Scientist: The target is the HD-GYP domain of 3'3'-cGAMP-specific phosphodiesterase 3 from Vibrio cholerae serotype O1: DDAYLECIVTAFGKIVDAKSPYTAGHSERVAVYTDLIARQLAISDADRIWLRRAALLHDIGKLGVSNAILDKPGKLDEAEWRAVQAHAAYTEQILYKLSPFKTLARMAGAHHEKLDGTGYPRGVNGDEISLMTRIITTADIFDALSAERPYRAAMPIDKALAIMEENLHTAIDPECFAALKKALNLLPDEYTQLPH

The starting nanobody, numbered sequentially like the target, is: EVQLVESGGGVVQPGGSLRLSCAASGFILSTNNDYWYRQAAGIERELIASIKDDGSTDYVDSVKGRFTISRDNSENTMYLQMNSLRAEDTGLYYCASSEPIPVVFYNIYVTYWGQGTLVTVSS

Co-folded model of the target and the binder:
Amino acid sequence: DDAYLECIVTAFGKIVDAKSPYTAGHSERVAVYTDLIARQLAISDADRIWLRRAALLHDIGKLGVSNAILDKPGKLDEAEWRAVQAHAAYTEQILYKLSPFKTLARMAGAHHEKLDGTGYPRGVNGDEISLMTRIITTADIFDALSAERPYRAAMPIDKALAIMEENLHTAIDPECFAALKKALNLLPDEYTQLPH
Amino acid sequence: EVQLVESGGGVVQPGGSLRLSCAASGFILSTNNDYWYRQAAGIERELIASIKDDGSTDYVDSVKGRFTISRDNSENTMYLQMNSLRAEDTGLYYCASSEPIPVVFYNIYVTYWGQGTLVTVSS
Repeated sequence: DDAYLECIVTAFGKIVDAKSPYTAGHSERVAVYTDLIARQLAISDADRIWLRRAALLHDIGKLGVSNAILDKPGKLDEAEWRAVQAHAAYTEQILYKLSPFKTLARMAGAHHEKLDGTGYPRGVNGDEISLMTRIITTADIFDALSAERPYRAAMPIDKALAIMEENLHTAIDPECFAALKKALNLLPDEYTQLPH
Repeated sequence: EVQLVESGGGVVQPGGSLRLSCAASGFILSTNNDYWYRQAAGIERELIASIKDDGSTDYVDSVKGRFTISRDNSENTMYLQMNSLRAEDTGLYYCASSEPIPVVFYNIYVTYWGQGTLVTVSS
């Protein structure tokens, strides 16, 4: 049932996030931001349940990528870049084989596709990227910018949003970005430190 | 808080020298690609010197041999040593630092900017 599925999804998200010291709580935060955006876009309750699950599982393919590459503190060479890009395809492959999550496979695996067609794994154009995937991408980029890192303090939200605005129409859907900004303005003060 | 702060600007006679400093807080310069830009009145900001995360440096032709970029990792500070200054070197000097790792592998790079420090070369 749904309670059992939630346990499984949460456990997988925690397993993926535990793979690297830099990713603690990442999947959970992306899921929270994904839901906040989806609410602003009036996504149905039923679709939001599955969207949240896709967000929690979006990085499951990283289990197939070496930590030496994922945690590298510098620029990736071409071979390393290709190896890290494989996580998106691995996410789709893994989810496709897990019966209750098969319908999430394309949505979650496409989260690195870009509206200008320069993304991966397929290089599809914006017309072929679902709104659900675009929501996950927006949340993922926001968490990556705003979260504290080992060698960088948490970025102020205004600065993170400014960087995201520079990348509208390439990586980030403008409608999803506007929804994120609206949702952030509505957050109560007790949510300034998101779930760990 | 994440920021870059320039210092060391001032007034100097032609042929003189200045050393600009750029101190970073909230992040590590040595893991980034770091830059000096300058902006003369009425002209767009131009890149004049860079030092990459691997320590390699590059300069625009107009400053080669006169300017030297360096980084002190223990002080998390980079410098621009400017020698043989000319009137055309007058302007606001900005430091910048770009993370070499793309944001969640989206090929998006974070760049931090300083506020600028004024260098005036005049008699």

All structures and effects on binding here are computed, and none is measured.

What happens with F27D and F105L? The binder's Phe27, in CDR1, rests on target Arg152, and Phe105, in CDR3, sits among target Leu70, Leu76, Trp81 and Val84.

Colleague: The variant ranks lower than the start, with no reliable placement on the target. Lost packing at either site could be responsible.

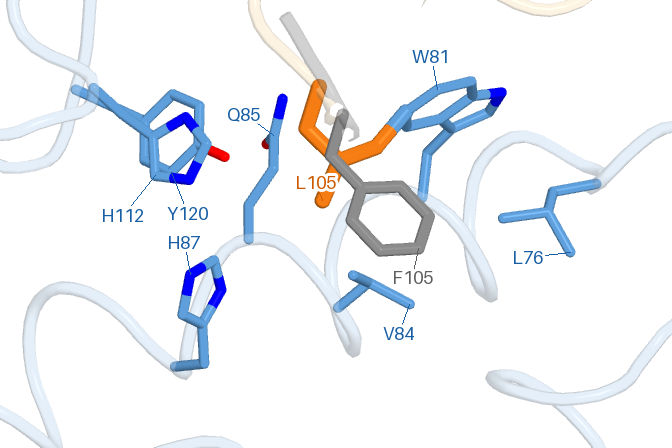
F105L is shown with the old side chain gray, the new one orange, and target residues including Leu76, Trp81 and Val84 blue. Only one of the repeated predictions is pictured each time, with dashes for its possible hydrogen bonds; the text follows the consensus of the predictions, so the two can differ.

Scientist: What about V104D in CDR3, where valine touches target Ala144?

Colleague: Predicted binding is improved, making this the best design so far. Aspartate keeps that contact and forms a salt bridge with target Lys62, which probably outweighs repulsion from nearby target Asp59 and Asp140.

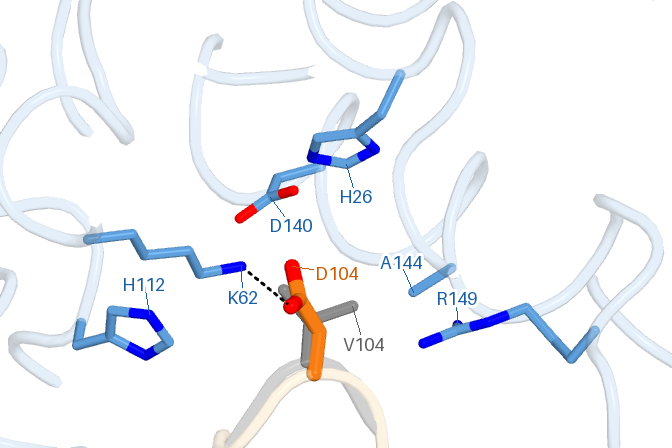
V104D appears with target Lys62, Asp140 and Ala144.

Scientist: And E99I with F105V? In CDR3, Glu99 pairs with target Arg152 and touches Tyr151, while Phe105 occupies its hydrophobic pocket.

Colleague: This comes out far behind in the prediction, and no dependable complex emerges. Removing the salt bridge, shrinking the pocket residue, or both may be the cause.

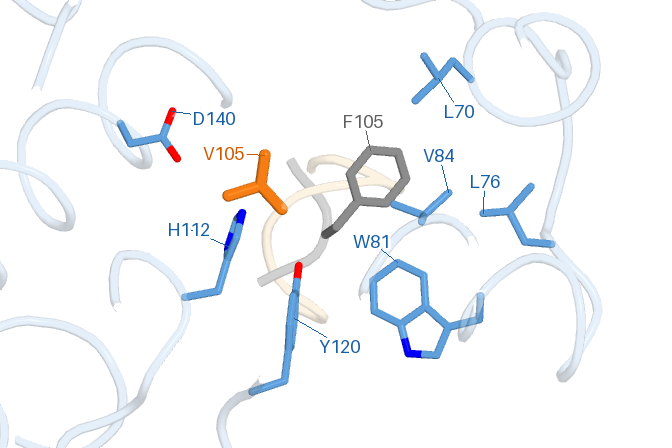
F105V is drawn among target Leu70, Leu76, Trp81 and Val84.

Scientist: How does I108L fare alone? That CDR3 isoleucine lies against target Ile141, Asn167 and Ala171.

Colleague: The predicted effect is negative. Leucine loses Ala171, and packing elsewhere goes too, including binder Phe27 on target Arg152. Moving the side chain's branch seems to disturb the fit in this arrangement.

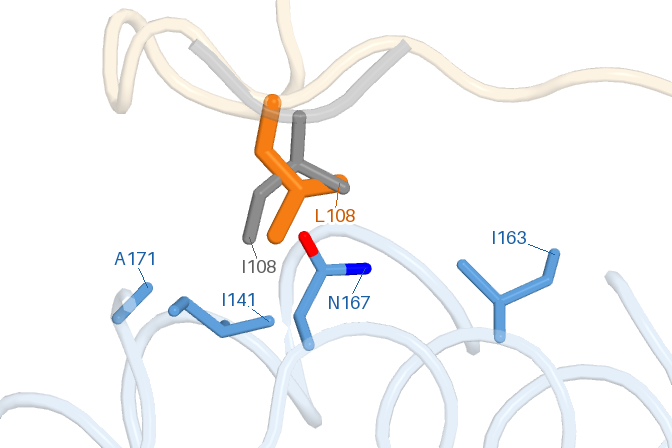
I108L is shown beside target Ile141, Asn167 and Ala171.

Scientist: Suppose F105L and I108W change both of those hydrophobic contacts together?

Colleague: Predicted binding is reduced. The nanobody's position is uncertain, so contacts cannot tell us whether the lost ring or the bulky tryptophan matters more.

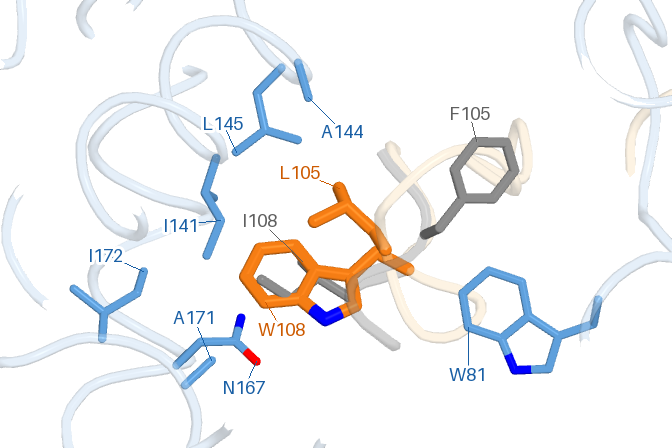
F105L and I108W appear with target Trp81, Ile141 and Asn167.

Scientist: What of S56T and P102R? Ser56, in CDR2, has no lasting target contact, and Pro102, in CDR3, leans on target Trp81.

Colleague: The variant ranks higher, and both changes carry forward. Arg102 hydrogen-bonds to the target backbone at Lys72 and Gly74 and lies against Leu76 and Tyr151. The nanobody shifts, giving up CDR1 contacts and Glu99's bridge to target Arg152, while its Asp104 pairs with target Arg149. Arginine's reach and hydrogen-bond donors plausibly help, though its effect is not isolated.

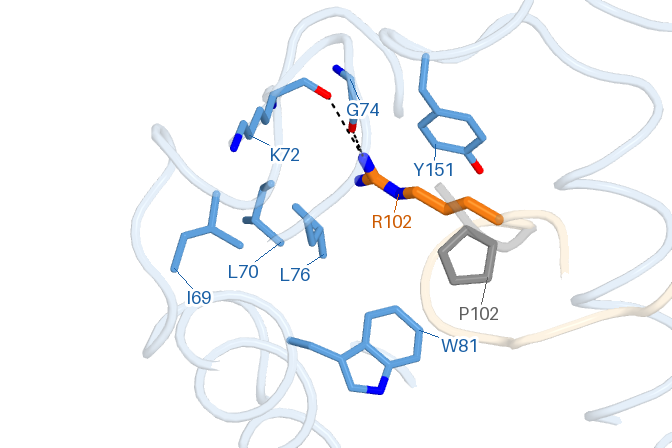
P102R is drawn with target Lys72, Gly74, Leu76 and Tyr151.

Scientist: And V103L, where the CDR3 valine nestles against target Ile141, Ala144 and Leu145?

Colleague: It comes out behind in the prediction. Leucine meets target His26 and Arg149 instead, the nanobody moves, and its Arg102 loses target Gly74 and Leu76. The original patch may be too tight for a longer side chain.

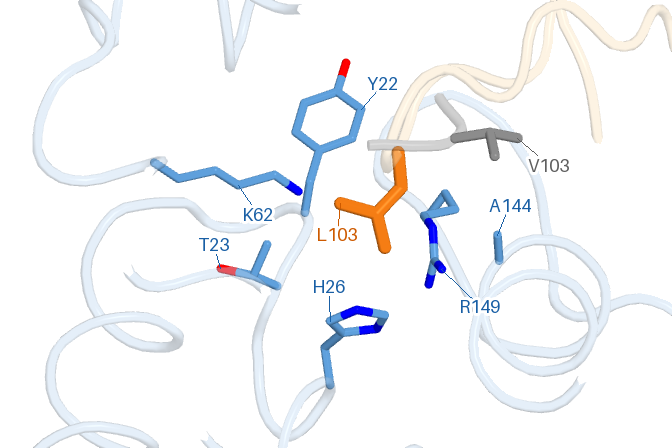
V103L is shown near target His26 and Arg149, with the old binder overlaid on the new pose.

Scientist: How about P100L, N107R and I108L, all in CDR3? Pro100 has no consistent partner, Asn107 touches target Trp81, and Ile108 now touches only target Asn167.

Colleague: The predicted effect is slightly positive, so all three stay. Arg107 keeps Trp81 and adds a salt bridge to target Glu78, while Leu108 reaches target Ile141 as well as Asn167. Since I108L alone ranks lower, either its companions compensate or the shifted arrangement suits leucine better.

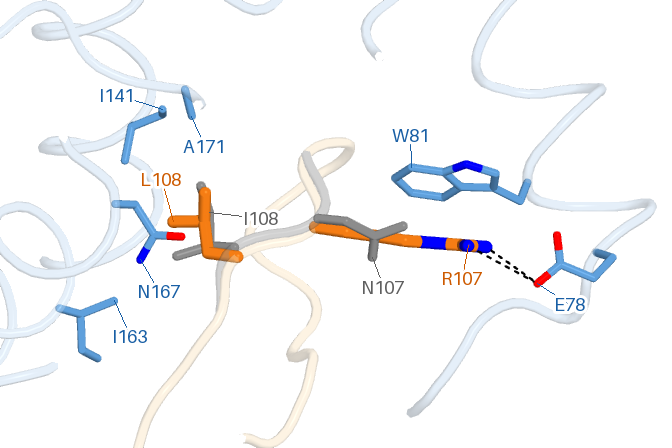
I108L and N107R appear with target Glu78, Trp81, Ile141 and Asn167.

Scientist: What do F105E and R107K do? The binder's Phe105 now contacts target Lys62, Leu70, Leu76, Val84 and His87, and its Arg107 has that Glu78 bridge.

Colleague: Predicted binding is about unchanged, and neither is kept. Lysine loses the bridge. Glutamate loses both leucines and sits near target Asp59, but pairs with Lys62, so the pocket's polar side may compensate.

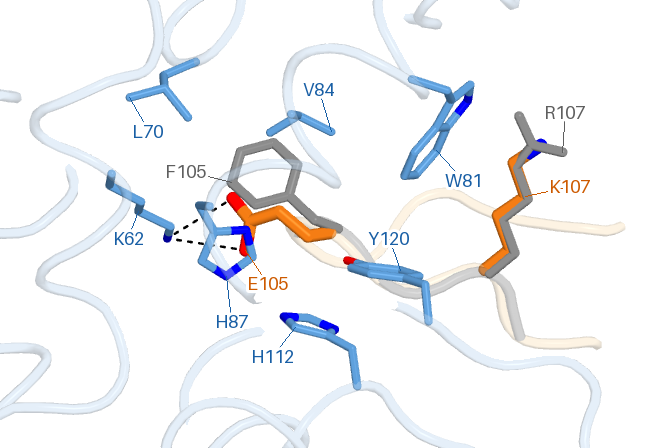
F105E and R107K are drawn with target Lys62, Trp81 and His87.

Scientist: Consider R102P, Y106G and R107G. The arginines hold the target's backbone and Glu78. Binder Tyr106 lies against target His112, Thr137 and Ile141, hydrogen-bonding to Asp140 and the His111 backbone.

Colleague: That ranks far lower, with no trustworthy bound structure. Stripping so many interactions probably hurts, and glycines may loosen the loop, but no single change can be blamed.

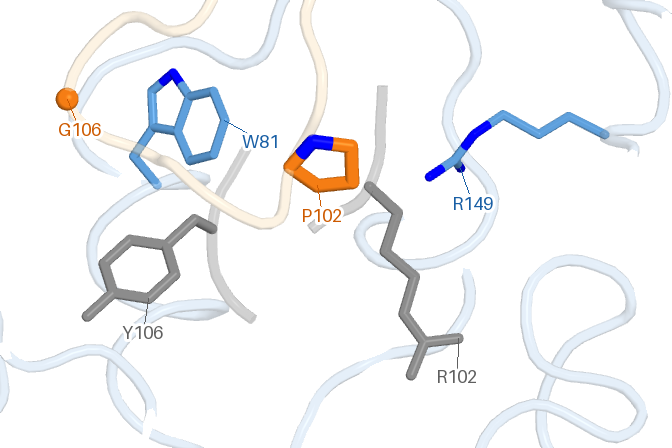
R102P and Y106G are shown with target Trp81 and Arg149, the old binder overlaid on the new pose.

Scientist: And R102P with D104V? Alongside Arg102's backbone bonds, the binder's Asp104 pairs with target Arg149 and hydrogen-bonds to Tyr151.

Colleague: Predicted binding is greatly reduced, and the placement is unresolved. Both replacements are starting residues, which suggests the current loop relies on one or both of these polar anchors.

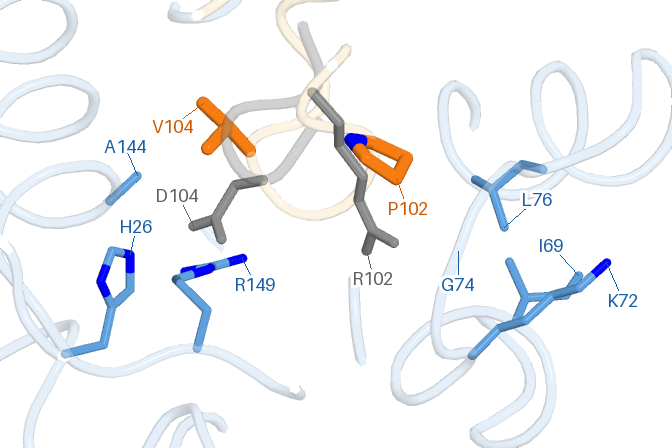
D104V and R102P appear with target Lys72, Gly74 and Arg149.

Scientist: What about V103M and Y109K? Binder Val103 touches target Ala144 and Leu145, and Tyr109, also in CDR3, bonds through its backbone to target Asn167.

Colleague: The predicted effect is strongly negative, leaving no credible contacts to inspect. Crowding by methionine would agree with V103L, but the lysine may contribute.

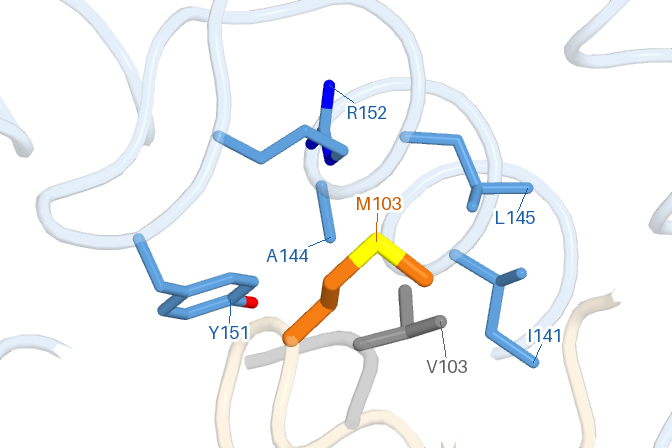
V103M is drawn beside target Ile141, Ala144 and Leu145.

Scientist: How do I28T, F105H and Y109P compare? CDR1's Ile28 has no stable contact, Phe105 fills its pocket, and Tyr109 makes that backbone bond.

Colleague: The variant ranks about level and is set aside. Histidine loses the pocket's leucines but hydrogen-bonds to target His87, perhaps an even trade. Proline preserves the backbone bond to target Asn167, suggesting tyrosine's ring is dispensable there.

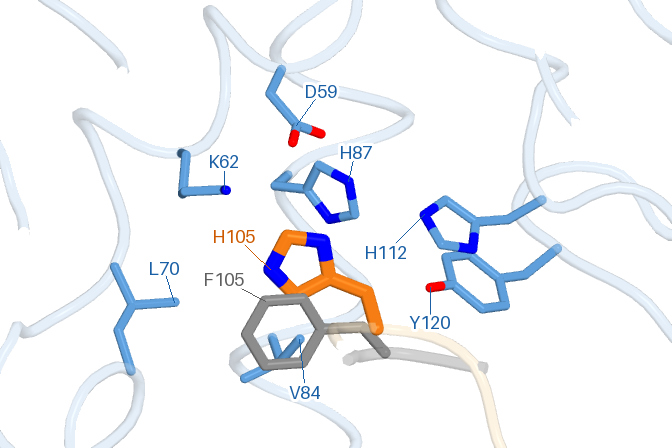
F105H is shown among target Lys62, Val84, His87 and His112.

Scientist: And S98K with R107P? CDR3's Ser98 only grazes target Glu166, while Arg107 engages target Glu78 and Trp81.

Colleague: The predicted effect is roughly neutral, so the best design so far stands. Lys98 remains marginal. Pro107 keeps Trp81 and gains a backbone bond to target Lys114. Binder Arg102 leaves target Lys72 and Gly74 to take over Glu78, possibly offsetting the lost bridge.

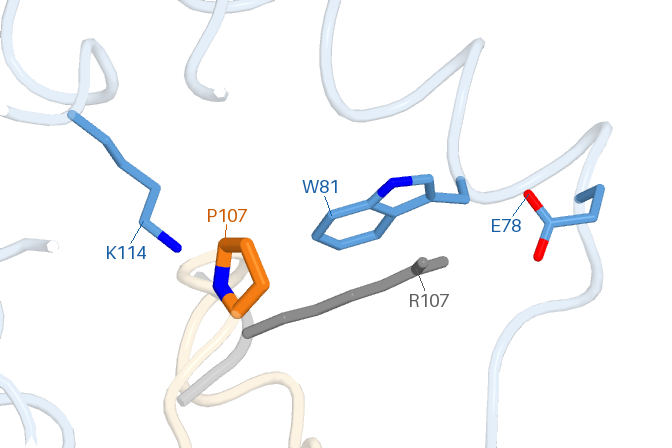
R107P appears with target Glu78, Trp81 and Lys114.

Scientist: What if R107I and Y109N replace the residues bonded to target Glu78 and Asn167?

Colleague: They come out about even in the prediction and are not retained. Isoleucine loses the bridge but still covers target Trp81. Asparagine keeps the backbone bond and adds a hydrogen bond to target Glu166, which may balance the loss.

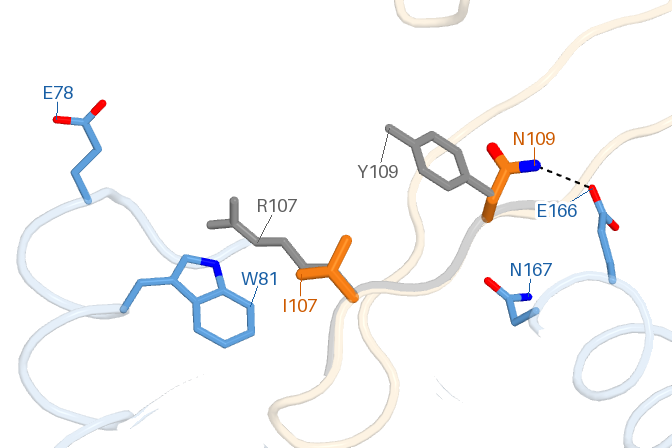
Y109N and R107I are drawn with target Glu78, Trp81, Glu166 and Asn167.

Scientist: And D53S with S98K? CDR2's Asp53 has no persistent target contact, and Ser98 just brushes target Glu166.

Colleague: This comes out ahead in the prediction, and both are kept. Neither gains a firm contact, and binder Phe105 trades target Leu76 for His112, so the contacts offer no clear explanation. A more positive net charge might suit the site's acidic residues.

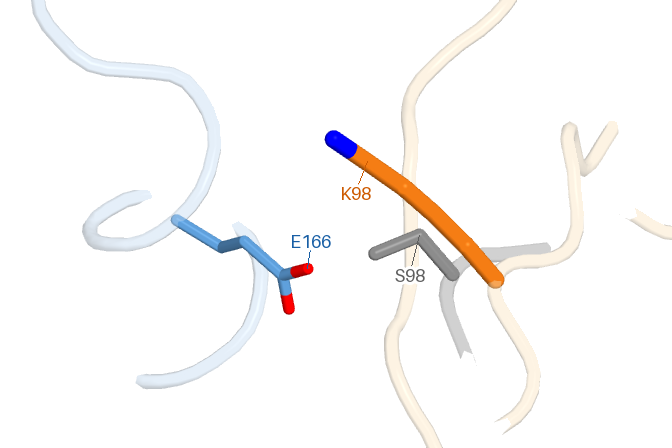
S98K is shown with target Glu166.

Scientist: Which design ranks highest overall?

Colleague: The one carrying D53S, S56T, S98K, P100L, P102R, V104D, N107R and I108L. It ranks far higher than the start, with moderate confidence in its predicted interface: EVQLVESGGGVVQPGGSLRLSCAASGFILSTNNDYWYRQAAGIERELIASIKSDGTTDYVDSVKGRFTISRDNSENTMYLQMNSLRAEDTGLYYCASKELIRVDFYRLYVTYWGQGTLVTVSS

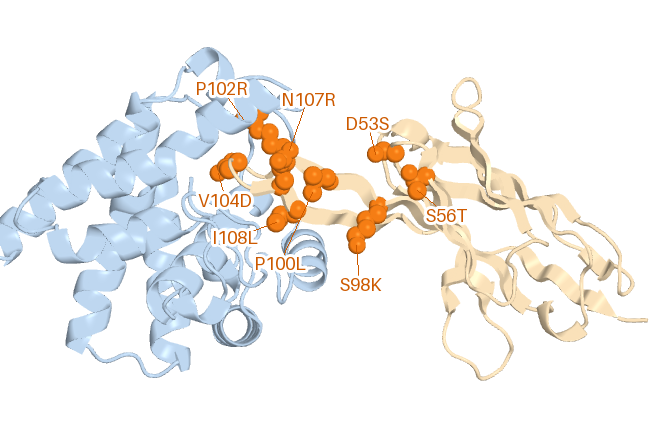
The whole final complex shows the target pale blue, the binder pale orange, and side chains differing from the start as orange spheres.

Scientist: What does this target want from a binder?

Colleague: The predictions favor an interface carried by CDR3: Arg102 reaching the target backbone around Lys72, a compact Val103 on target Ala144 and Leu145, and an acidic Asp104 beside target Arg149 or Lys62. Binder Tyr106 supplies both packing and hydrogen bonds, though it is never changed alone.

At binder position 105, phenylalanine fits, while variants with histidine or glutamate find polar partners and rank similarly. Position 107 accepts varied side chains against target Trp81, 108 suits a medium aliphatic residue depending on context, and 109 works mainly through its backbone.

The predictions disfavor lengthening residue 103 or removing the polar anchors together. Variants with leucine or valine at 105, tryptophan at 108 or lysine at 109 also rank lower, though always alongside other changes.